Design review of a minibinder against beta-galactosidase

The target is beta-galactosidase from Pseudomonadota, possibly a single domain of it: MAHLRPLDGTPTRGGVFFKGNLHVDSPGDVYVDMADWDKGYLWVNGRLLGRYWRIGPQQRLYCPGPWLKAGDNEVMVLDLHRHVAGRIRAAAHLHRENA

The starting binder is: SKKLEESLKIYFKFLQGKIEPKELDKVKKAIKIALKLKNKDSFVKFLEAEFKKEGSKPSKKNIEPLYENQRAALKDFLDDDLLEKVLKYKNKNN

Predicted structure:
């Protein structure tokens, strides 16, 4: 799970860049869940993963394992409509069973 | 195209002052890398090389969606409506 903060002070409108870190225990292919966001673009470690959009079909974005590292991975989001950060979760973190 | 490059210059000029210069530079680099991968074949080869560095191969089910998601974002960056939507919060209108 990643906790992002806006880069533009305290925005009251959308069109905002957010930044944070996504923790990954063991790097591998993951799906980044953007369901708490509206419409925008996702970068991980300086790589563009593409467009997400709440109404679909791209609510979860695939991130290649080679683009991740163990520990903190820098995440950047530009959301066209939100001014408050949503949650970001990677499938590998959310679906881990009894570790 | 040359229109894409011009649109990106306008977009990046708008972002100046909205995010720190080092963060803007990261966004510019990411977009330029994606733009170099002009077609699906080039993208597949690039991704295969990235996985090969770690002794692995990409799953075929993931390649197309990633490529399409990147292309959708790049196409949006060409769209004059995107810049207008980002700027519209100064003059509220639908």
């Amino acid at each position: 799970m990643a906790h992002l903060r806006p880069l533009d002070g305290t925005p009251t409108r959308g069109g905002v860049f957010f930044k944070g870190n996504l923790h990954v225990d063991s790097p591998g292919d993951v799906y980044v869940d953007m369901a708490d966001w509206d419409k925008g673009y996702l970068w991980v470690n300086g790589r563009l993963l593409g467009r997400y959009w709440r109404i679909g079909p791209q609510q979860r974005l695939y991130c290649p394992g080679p683009w991740l590292k163990a520990g903190d991975n820098e995440v950047m989001v530009l959301d066209l409509h939100r001014h408050v950060a949503g949650r970001i979760r990677a499938a590998a973190h959310l679906h881990r069973e009894n570790a | 195209s040359k229109k894409l490059e011009e649109s990106l210059k306008i977009y990046f000029k708008f972002l100046q002052g909205k995010i720190e210069p080092k963060e803007l530079d990261k966004v510019k680099k990411a977009i330029k890398i994606a733009l170099k991968l002009k077609n699906k074949d080039s993208f597949v080869k690039f991704l295969e090389a990235e996985f090969k560095k770690e002794g692995s191969k990409p799953s075929k089910k993931n390649i197309e969606p990633l490529y399409e998601n990147q292309r959708a974002a790049l196409k949006d960056f060409l769209d004059d409506d995107l810049l207008e939507k980002v700027l519209k919060y100064k003059n509220k209108n639908n």

Every structure and binding outcome here is a computer prediction, reflecting how a model judges the interface, and none is measured.

Round 1 tries Lys18→Arg + Gln70→Tyr, and predicted binding is weaker than for the starting design. Arg18 forms a salt bridge with target Asp8, which the lysine only grazes. On helix 4, Tyr70 keeps the glutamine's hydrogen bond to the backbone of target Leu48 and adds packing on Leu48 and Leu49. Helix 3, however, trades contacts, losing the hydrogen bond from Glu50 to target Trp67, so fitting the ring may disturb its neighbours. Neither edit is kept.

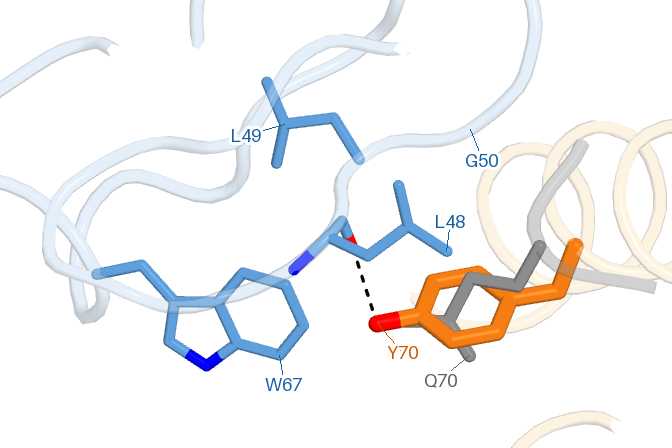
Gln70→Tyr beside target Leu48, Leu49 and Trp67, with the old side chain gray, the new one orange and target residues blue. In every panel, a dashed line is a polar contact in that particular model; the text counts only contacts that most of the models share.

In round 2, Glu50→Ser + Lys61→Tyr gives a much poorer predicted binder and is dropped. Glu50, on helix 3, pairs with target Arg47 and hydrogen bonds to Trp67, while Lys61 on helix 4 only brushes target Tyr31. Serine lacks the charge and reach of glutamate, which may matter, but the variant cannot be placed reliably.

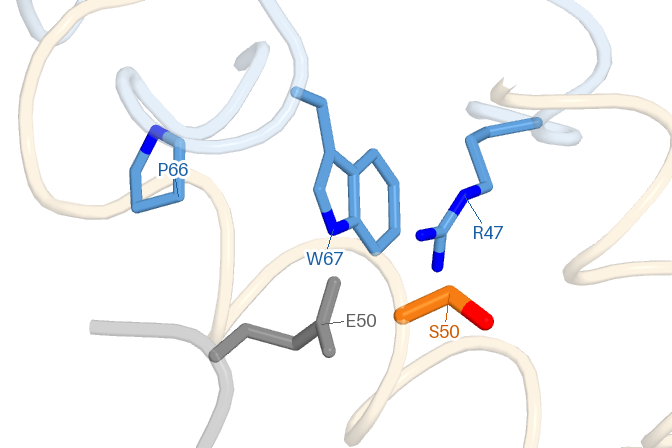
Glu50→Ser laid onto the earlier pose, near target Arg47, Pro66 and Trp67.

Round 3 makes Leu47→Met + Asn69→Glu. Predicted binding is far weaker, and both edits are discarded. Leu47 on helix 3 rests on target Pro64 and Trp67. Asn69 on helix 4 lies against target Gly50 and Gln58, its backbone hydrogen bonded to that of Arg51. A longer, charged side chain may fit this close approach badly, though there is no dependable new pose to confirm it.

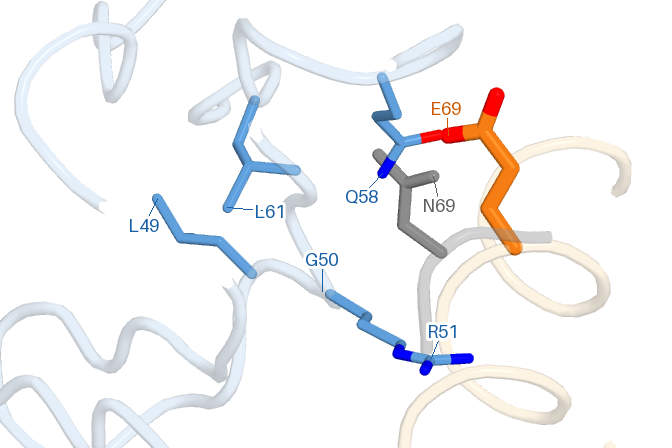
Asn69→Glu with target Gly50, Arg51, Gln58 and Leu61.

With Leu15→Val + Glu50→Trp in round 4, predicted binding is essentially unchanged. The binder shifts, taking position 15 on helix 1 from target Phe17 to Leu48, where it packs and makes a backbone hydrogen bond. Trp50 lies against target Trp67 in place of the glutamate's polar links. Gains and losses appear to cancel, and the starting design stays.

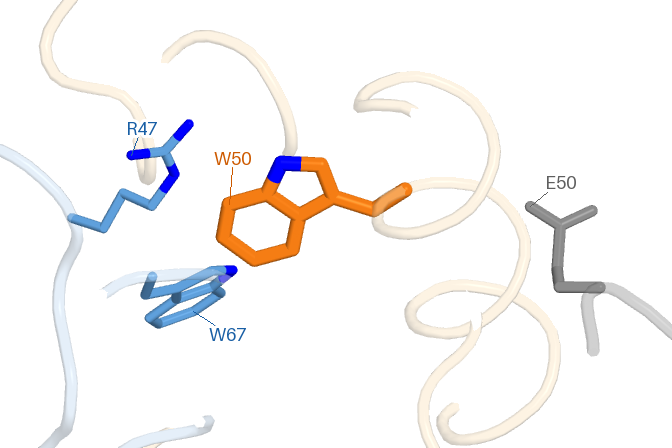
Glu50→Trp near target Arg47 and Trp67, with the old binder laid onto the new pose.

Round 5, Glu23→Asn + Asn69→Tyr, yields a far poorer predicted binder and is set aside. The first edit removes the charge with which helix 2 pairs to target Lys19. The second puts a bulky ring where asparagine fits against target Gly50 and Gln58. Crowding is plausible, but the variant's placement is too uncertain to tell.

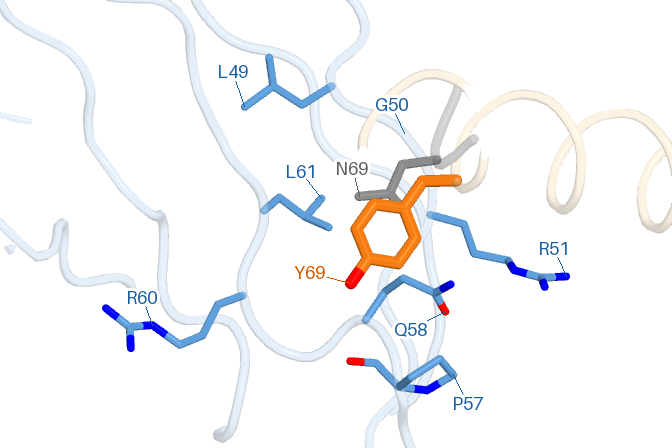
Asn69→Tyr laid onto the earlier pose, among target Gly50, Arg51, Gln58 and Leu61.

Round 6 brings Ala30→Ser + Asn62→Ser, and predicted binding is stronger. On helix 2, Ala30 hardly meets the target, whereas Ser30 hydrogen bonds to target Trp43. On helix 4, Ser62 retains the hydrogen bond to target Tyr31 and the packing on Tyr62, giving up only packing on Tyr31. Small hydroxyl side chains seem to suit both sites, though their contributions cannot be separated. This becomes the best design so far.

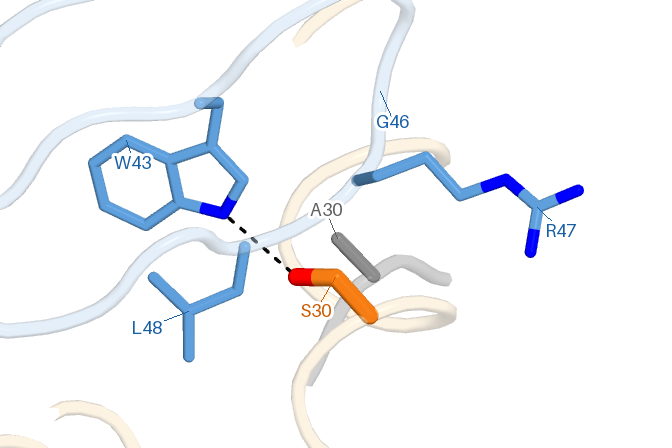
Ala30→Ser with target Trp43, Gly46, Arg47 and Leu48.

Glu23→Lys + Phe51→Thr, in round 7, makes predicted binding much weaker and is not kept. Glu23 pairs with target Lys19 but sits near the like-charged Glu74, and Lys23 pairs with Glu74 instead. On helix 3, Phe51 covers target Asp29, Pro64 and Pro66, of which threonine reaches only Pro66. The binder also shifts, and the altered fit may outweigh the relief of charge repulsion.

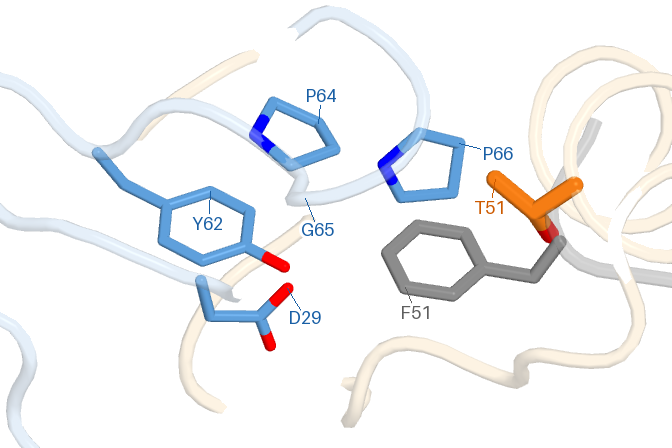
Phe51→Thr facing target Asp29, Pro64 and Pro66.

Round 8 combines Lys18→Arg + Ala72→Pro into a much poorer predicted binder, so neither edit stays. Lys18 pairs with target Asp8 in the best design so far, and Ala72 sits against target Arg51. The variant has no trustworthy pose. Arginine preserves the charge, whereas proline lacks the amide hydrogen a helix needs, making distortion of helix 4 a reasonable suspicion.

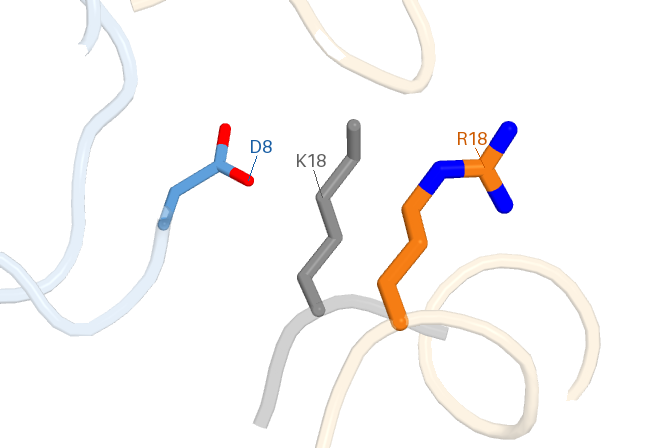
Lys18→Arg laid onto the earlier pose, beside target Asp8.

In round 9 the edits are Ala72→Asp + Lys88→Glu, and predicted binding is far weaker. Asp72 exchanges packing on target Arg51 for a salt bridge, while position 88 on helix 5 has no lasting contact in either form. Helix 3 loses contacts with target Asp29, Pro64 and Trp67. The local changes do not explain so large a drop, and both edits are discarded.

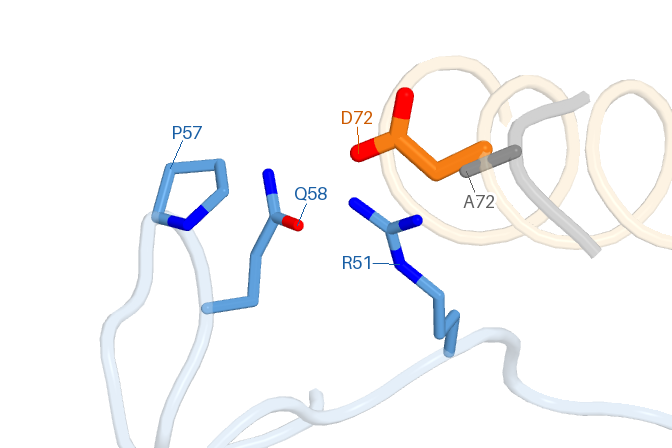
Ala72→Asp with target Arg51, Pro57 and Gln58.

Round 10 tests Phe77→Val + Leu82→Phe + Tyr89→Gln, a far poorer predicted binder that is also dropped. Phe77 on helix 4 and Leu82 on helix 5 both lean on target Tyr41. Neither replacement does, although Phe82 still meets target Leu80. Position 89 loses its faint contact with target Arg13, and the binder moves. Uncovering the Tyr41 ring is a likely cost.

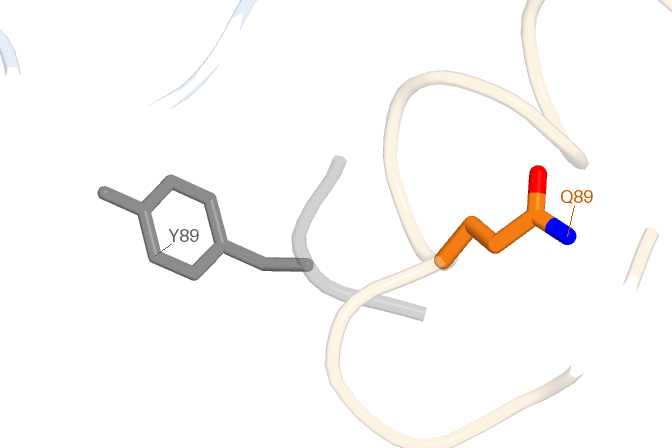
Tyr89→Gln with the old binder laid onto the new pose and no target residue near enough to draw.

Round 11 tests Glu23→Arg + Leu47→Met + Phe51→Val, a better predicted binder that becomes the best design so far. Position 23 leaves target Lys19, and the arginine pairs with Glu74 and hydrogen bonds to the Asn45 backbone, a link the lysine of round 7 lacks. Met47 keeps the packing on target Pro64 and Trp67, while Val51 scarcely reaches the target. Binder Ser30 switches its hydrogen bond to the backbone of target Leu48, and binder Glu50 loses its polar links. Arginine's forked head may outweigh these losses, but no edit is isolated. Carrying Met47 here also points to Asn69→Glu as the likelier problem in round 3.

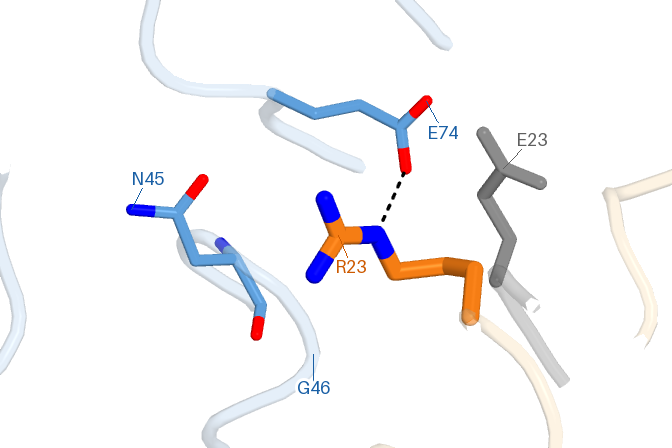
Glu23→Arg near target Asn45, Gly46 and Glu74, with the old binder laid onto the new pose.

After Lys18→Arg + Lys90→Arg in round 12, predicted binding is much weaker, and the lysines stay. Both lie against target Asp8, with Lys90 on helix 5 forming a salt bridge. The edits preserve charge, so two broad guanidinium groups may crowd the site, but without a reliable pose this is conjecture.

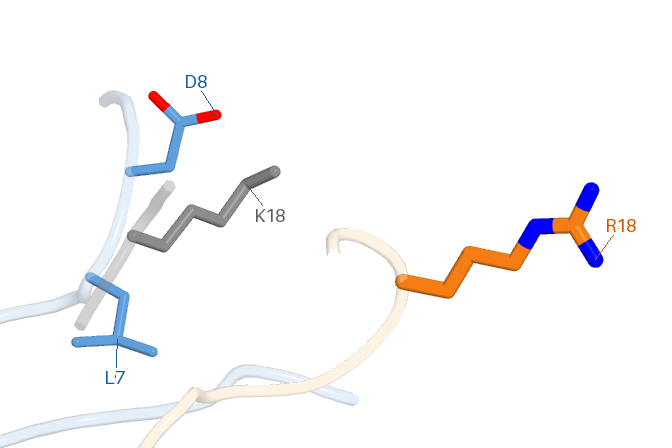
Lys18→Arg laid onto the earlier pose, next to target Leu7 and Asp8.

Round 13 introduces Phe14→Tyr + Leu74→Ala and produces a much poorer predicted binder. On helix 1, either ring rests on target Phe17. Leu74 on helix 4 only skims target Leu48, and alanine loses even that. Binder Arg23 and Lys85 also lose hydrogen bonds to the target backbone. The direct contacts explain little, so packing within the binder may be involved. Neither edit is retained.

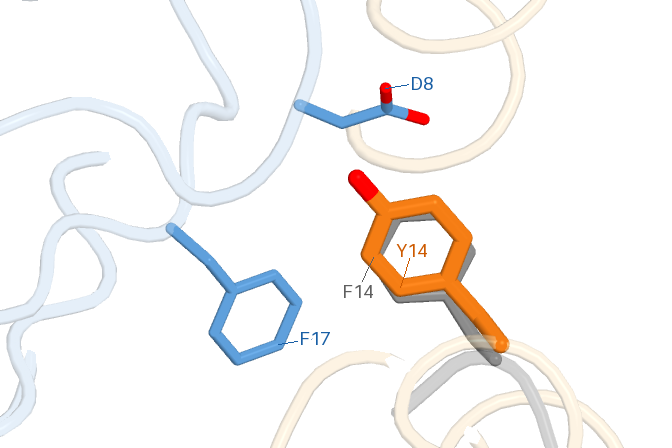
Phe14→Tyr with target Asp8 and Phe17.

Leu15→Tyr + Tyr89→Lys follows in round 14, with far weaker predicted binding, and is discarded. Leu15 spans target Phe17 and Met76, whereas tyrosine meets Gly15 and Phe17. Tyr89 by now hydrogen bonds to the backbone of target Asp8 and covers Pro11, and lysine does neither. The binder shifts and its Phe14 leaves target Phe17, suggesting that the original pair helps seat helices 1 and 5.

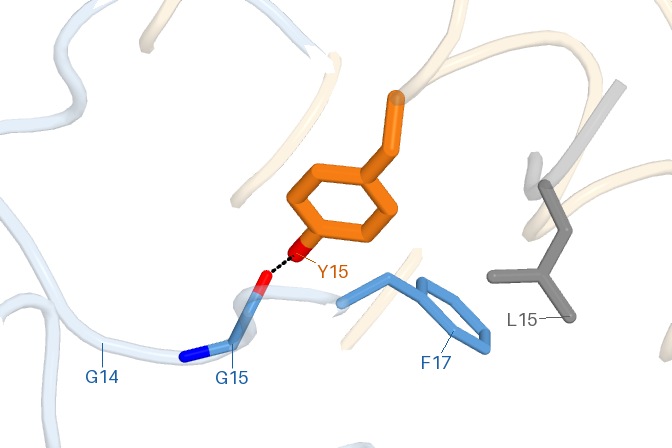
Leu15→Tyr near target Gly14, Gly15 and Phe17, with the old binder laid onto the new pose.

Round 15 applies Lys18→Ile + Arg23→Gln, and the result is a far poorer predicted binder. Position 18 moves from target Asp8 to Leu7. Shorter and neutral, Gln23 loses both the salt bridge to target Glu74 and the hydrogen bond to Asn45. This supports a role for the arginine without isolating it, and both edits are dropped.

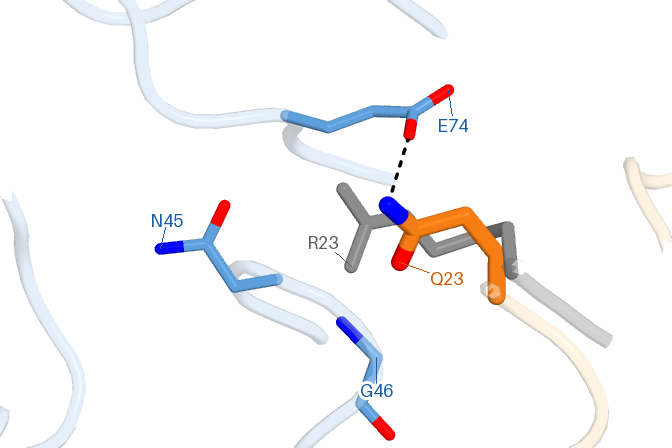
Arg23→Gln beside target Asn45, Gly46 and Glu74.

For Gln70→Met + Lys85→Ile in round 16, predicted binding is much weaker, and neither edit is adopted. Gln70 hydrogen bonds to the backbone of target Leu48, and Lys85 on helix 5 to that of target Leu80. Nonpolar side chains cannot replace these bonds, a plausible cause, although the variant's position is unresolved.

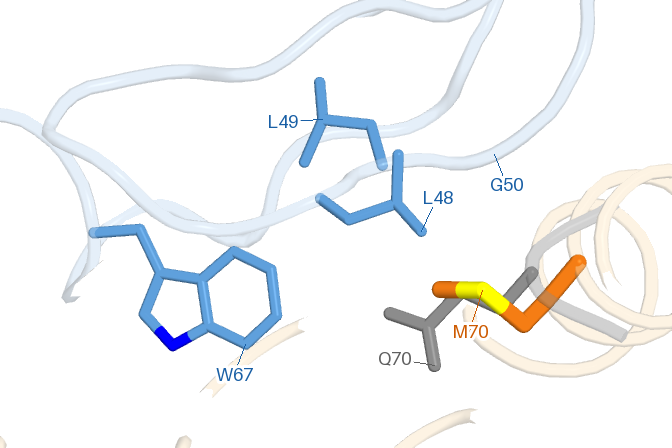
Gln70→Met with target Leu48, Leu49, Gly50 and Trp67.

Round 17 makes Val51→Phe + Leu66→Met, and predicted binding is stronger, giving a new best design so far. The restored Phe51 again covers target Asp29, Pro64 and Pro66. On helix 4, Met66 keeps target Leu49 and Pro64 and trades Tyr62 for Trp67. Binder Ile63 picks up target Tyr62, and binder Glu50 regains its hydrogen bond to Trp67. Together the edits seem to fill this hydrophobic patch better, so round 11 may improve despite its valine.

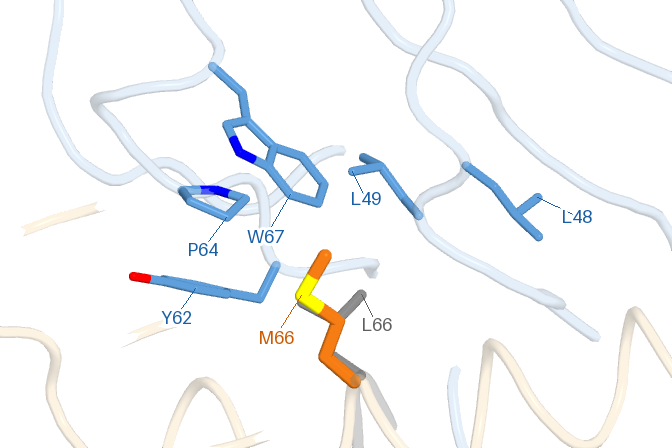
Leu66→Met among target Leu49, Tyr62, Pro64 and Trp67.

In round 18, Ile19→Thr + Glu50→Asp is a much poorer predicted binder and is not kept. Ile19, in the loop after helix 1, rests on target Leu7, a contact the smaller, polar threonine loses. Asp50 still pairs with target Arg47 but, one carbon shorter, no longer hydrogen bonds to Trp67. Either loss could contribute.

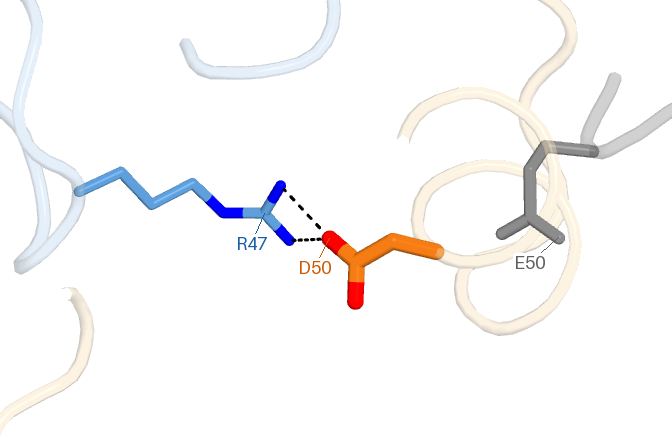
Glu50→Asp near target Arg47, with the old binder laid onto the new pose.

The best design overall comes from round 17 and is a far better predicted binder than the start. It carries Glu23→Arg + Ala30→Ser + Leu47→Met + Asn62→Ser + Leu66→Met, with Phe51 back in place.

Its sequence is: SKKLEESLKIYFKFLQGKIEPKRLDKVKKSIKIALKLKNKDSFVKFMEAEFKKEGSKPSKKSIEPMYENQRAALKDFLDDDLLEKVLKYKNKNN

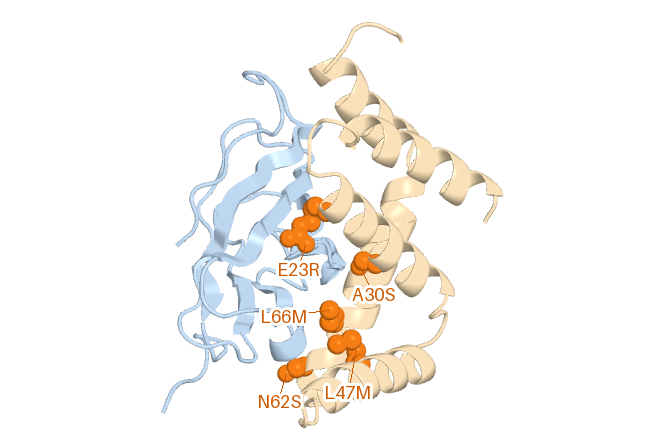
The whole final complex, with the target pale blue, the binder pale orange and side chains that differ from the start as orange spheres.

Because edits always come in groups, the preferences at single positions are inferences. The predictions favor hydrophobic cover on three target patches. Binder Met47, Phe51 and Met66 gather around target Pro64, Pro66 and Trp67. Binder Val27, Phe77 and Leu82 cover the surface formed by target Tyr41, Trp43, Leu78 and Leu80. Binder Tyr11, Phe14, Leu15 and Val86 surround target Phe17, with binder Ile19 on nearby Leu7.

Around these patches, the predictions favor polar side chains of suitable reach: Arg23 for target Glu74 and Asn45, Glu50 for target Arg47 and Trp67, Asp76 for target Tyr41 and Arg51, and lysines at 18 and 90 for target Asp8. Binder Ser30, Gln70 and Lys85 hydrogen bond to the target backbone, and Ser62 to target Tyr31. Compact Asn69, Ala72 and Ala73 appear to let helix 4 lie close to target Gly50 and Arg51.

The predictions disfavor designs that enlarge binder position 69, put proline or aspartate at 72, shrink the hydrophobic residues at 19, 74 or 77, or make 70 and 85 nonpolar. A new salt bridge is not enough, as rounds 1, 7 and 9 each form one and still have weaker predicted binding, so any added contact should be weighed against what the rest of the interface gives up.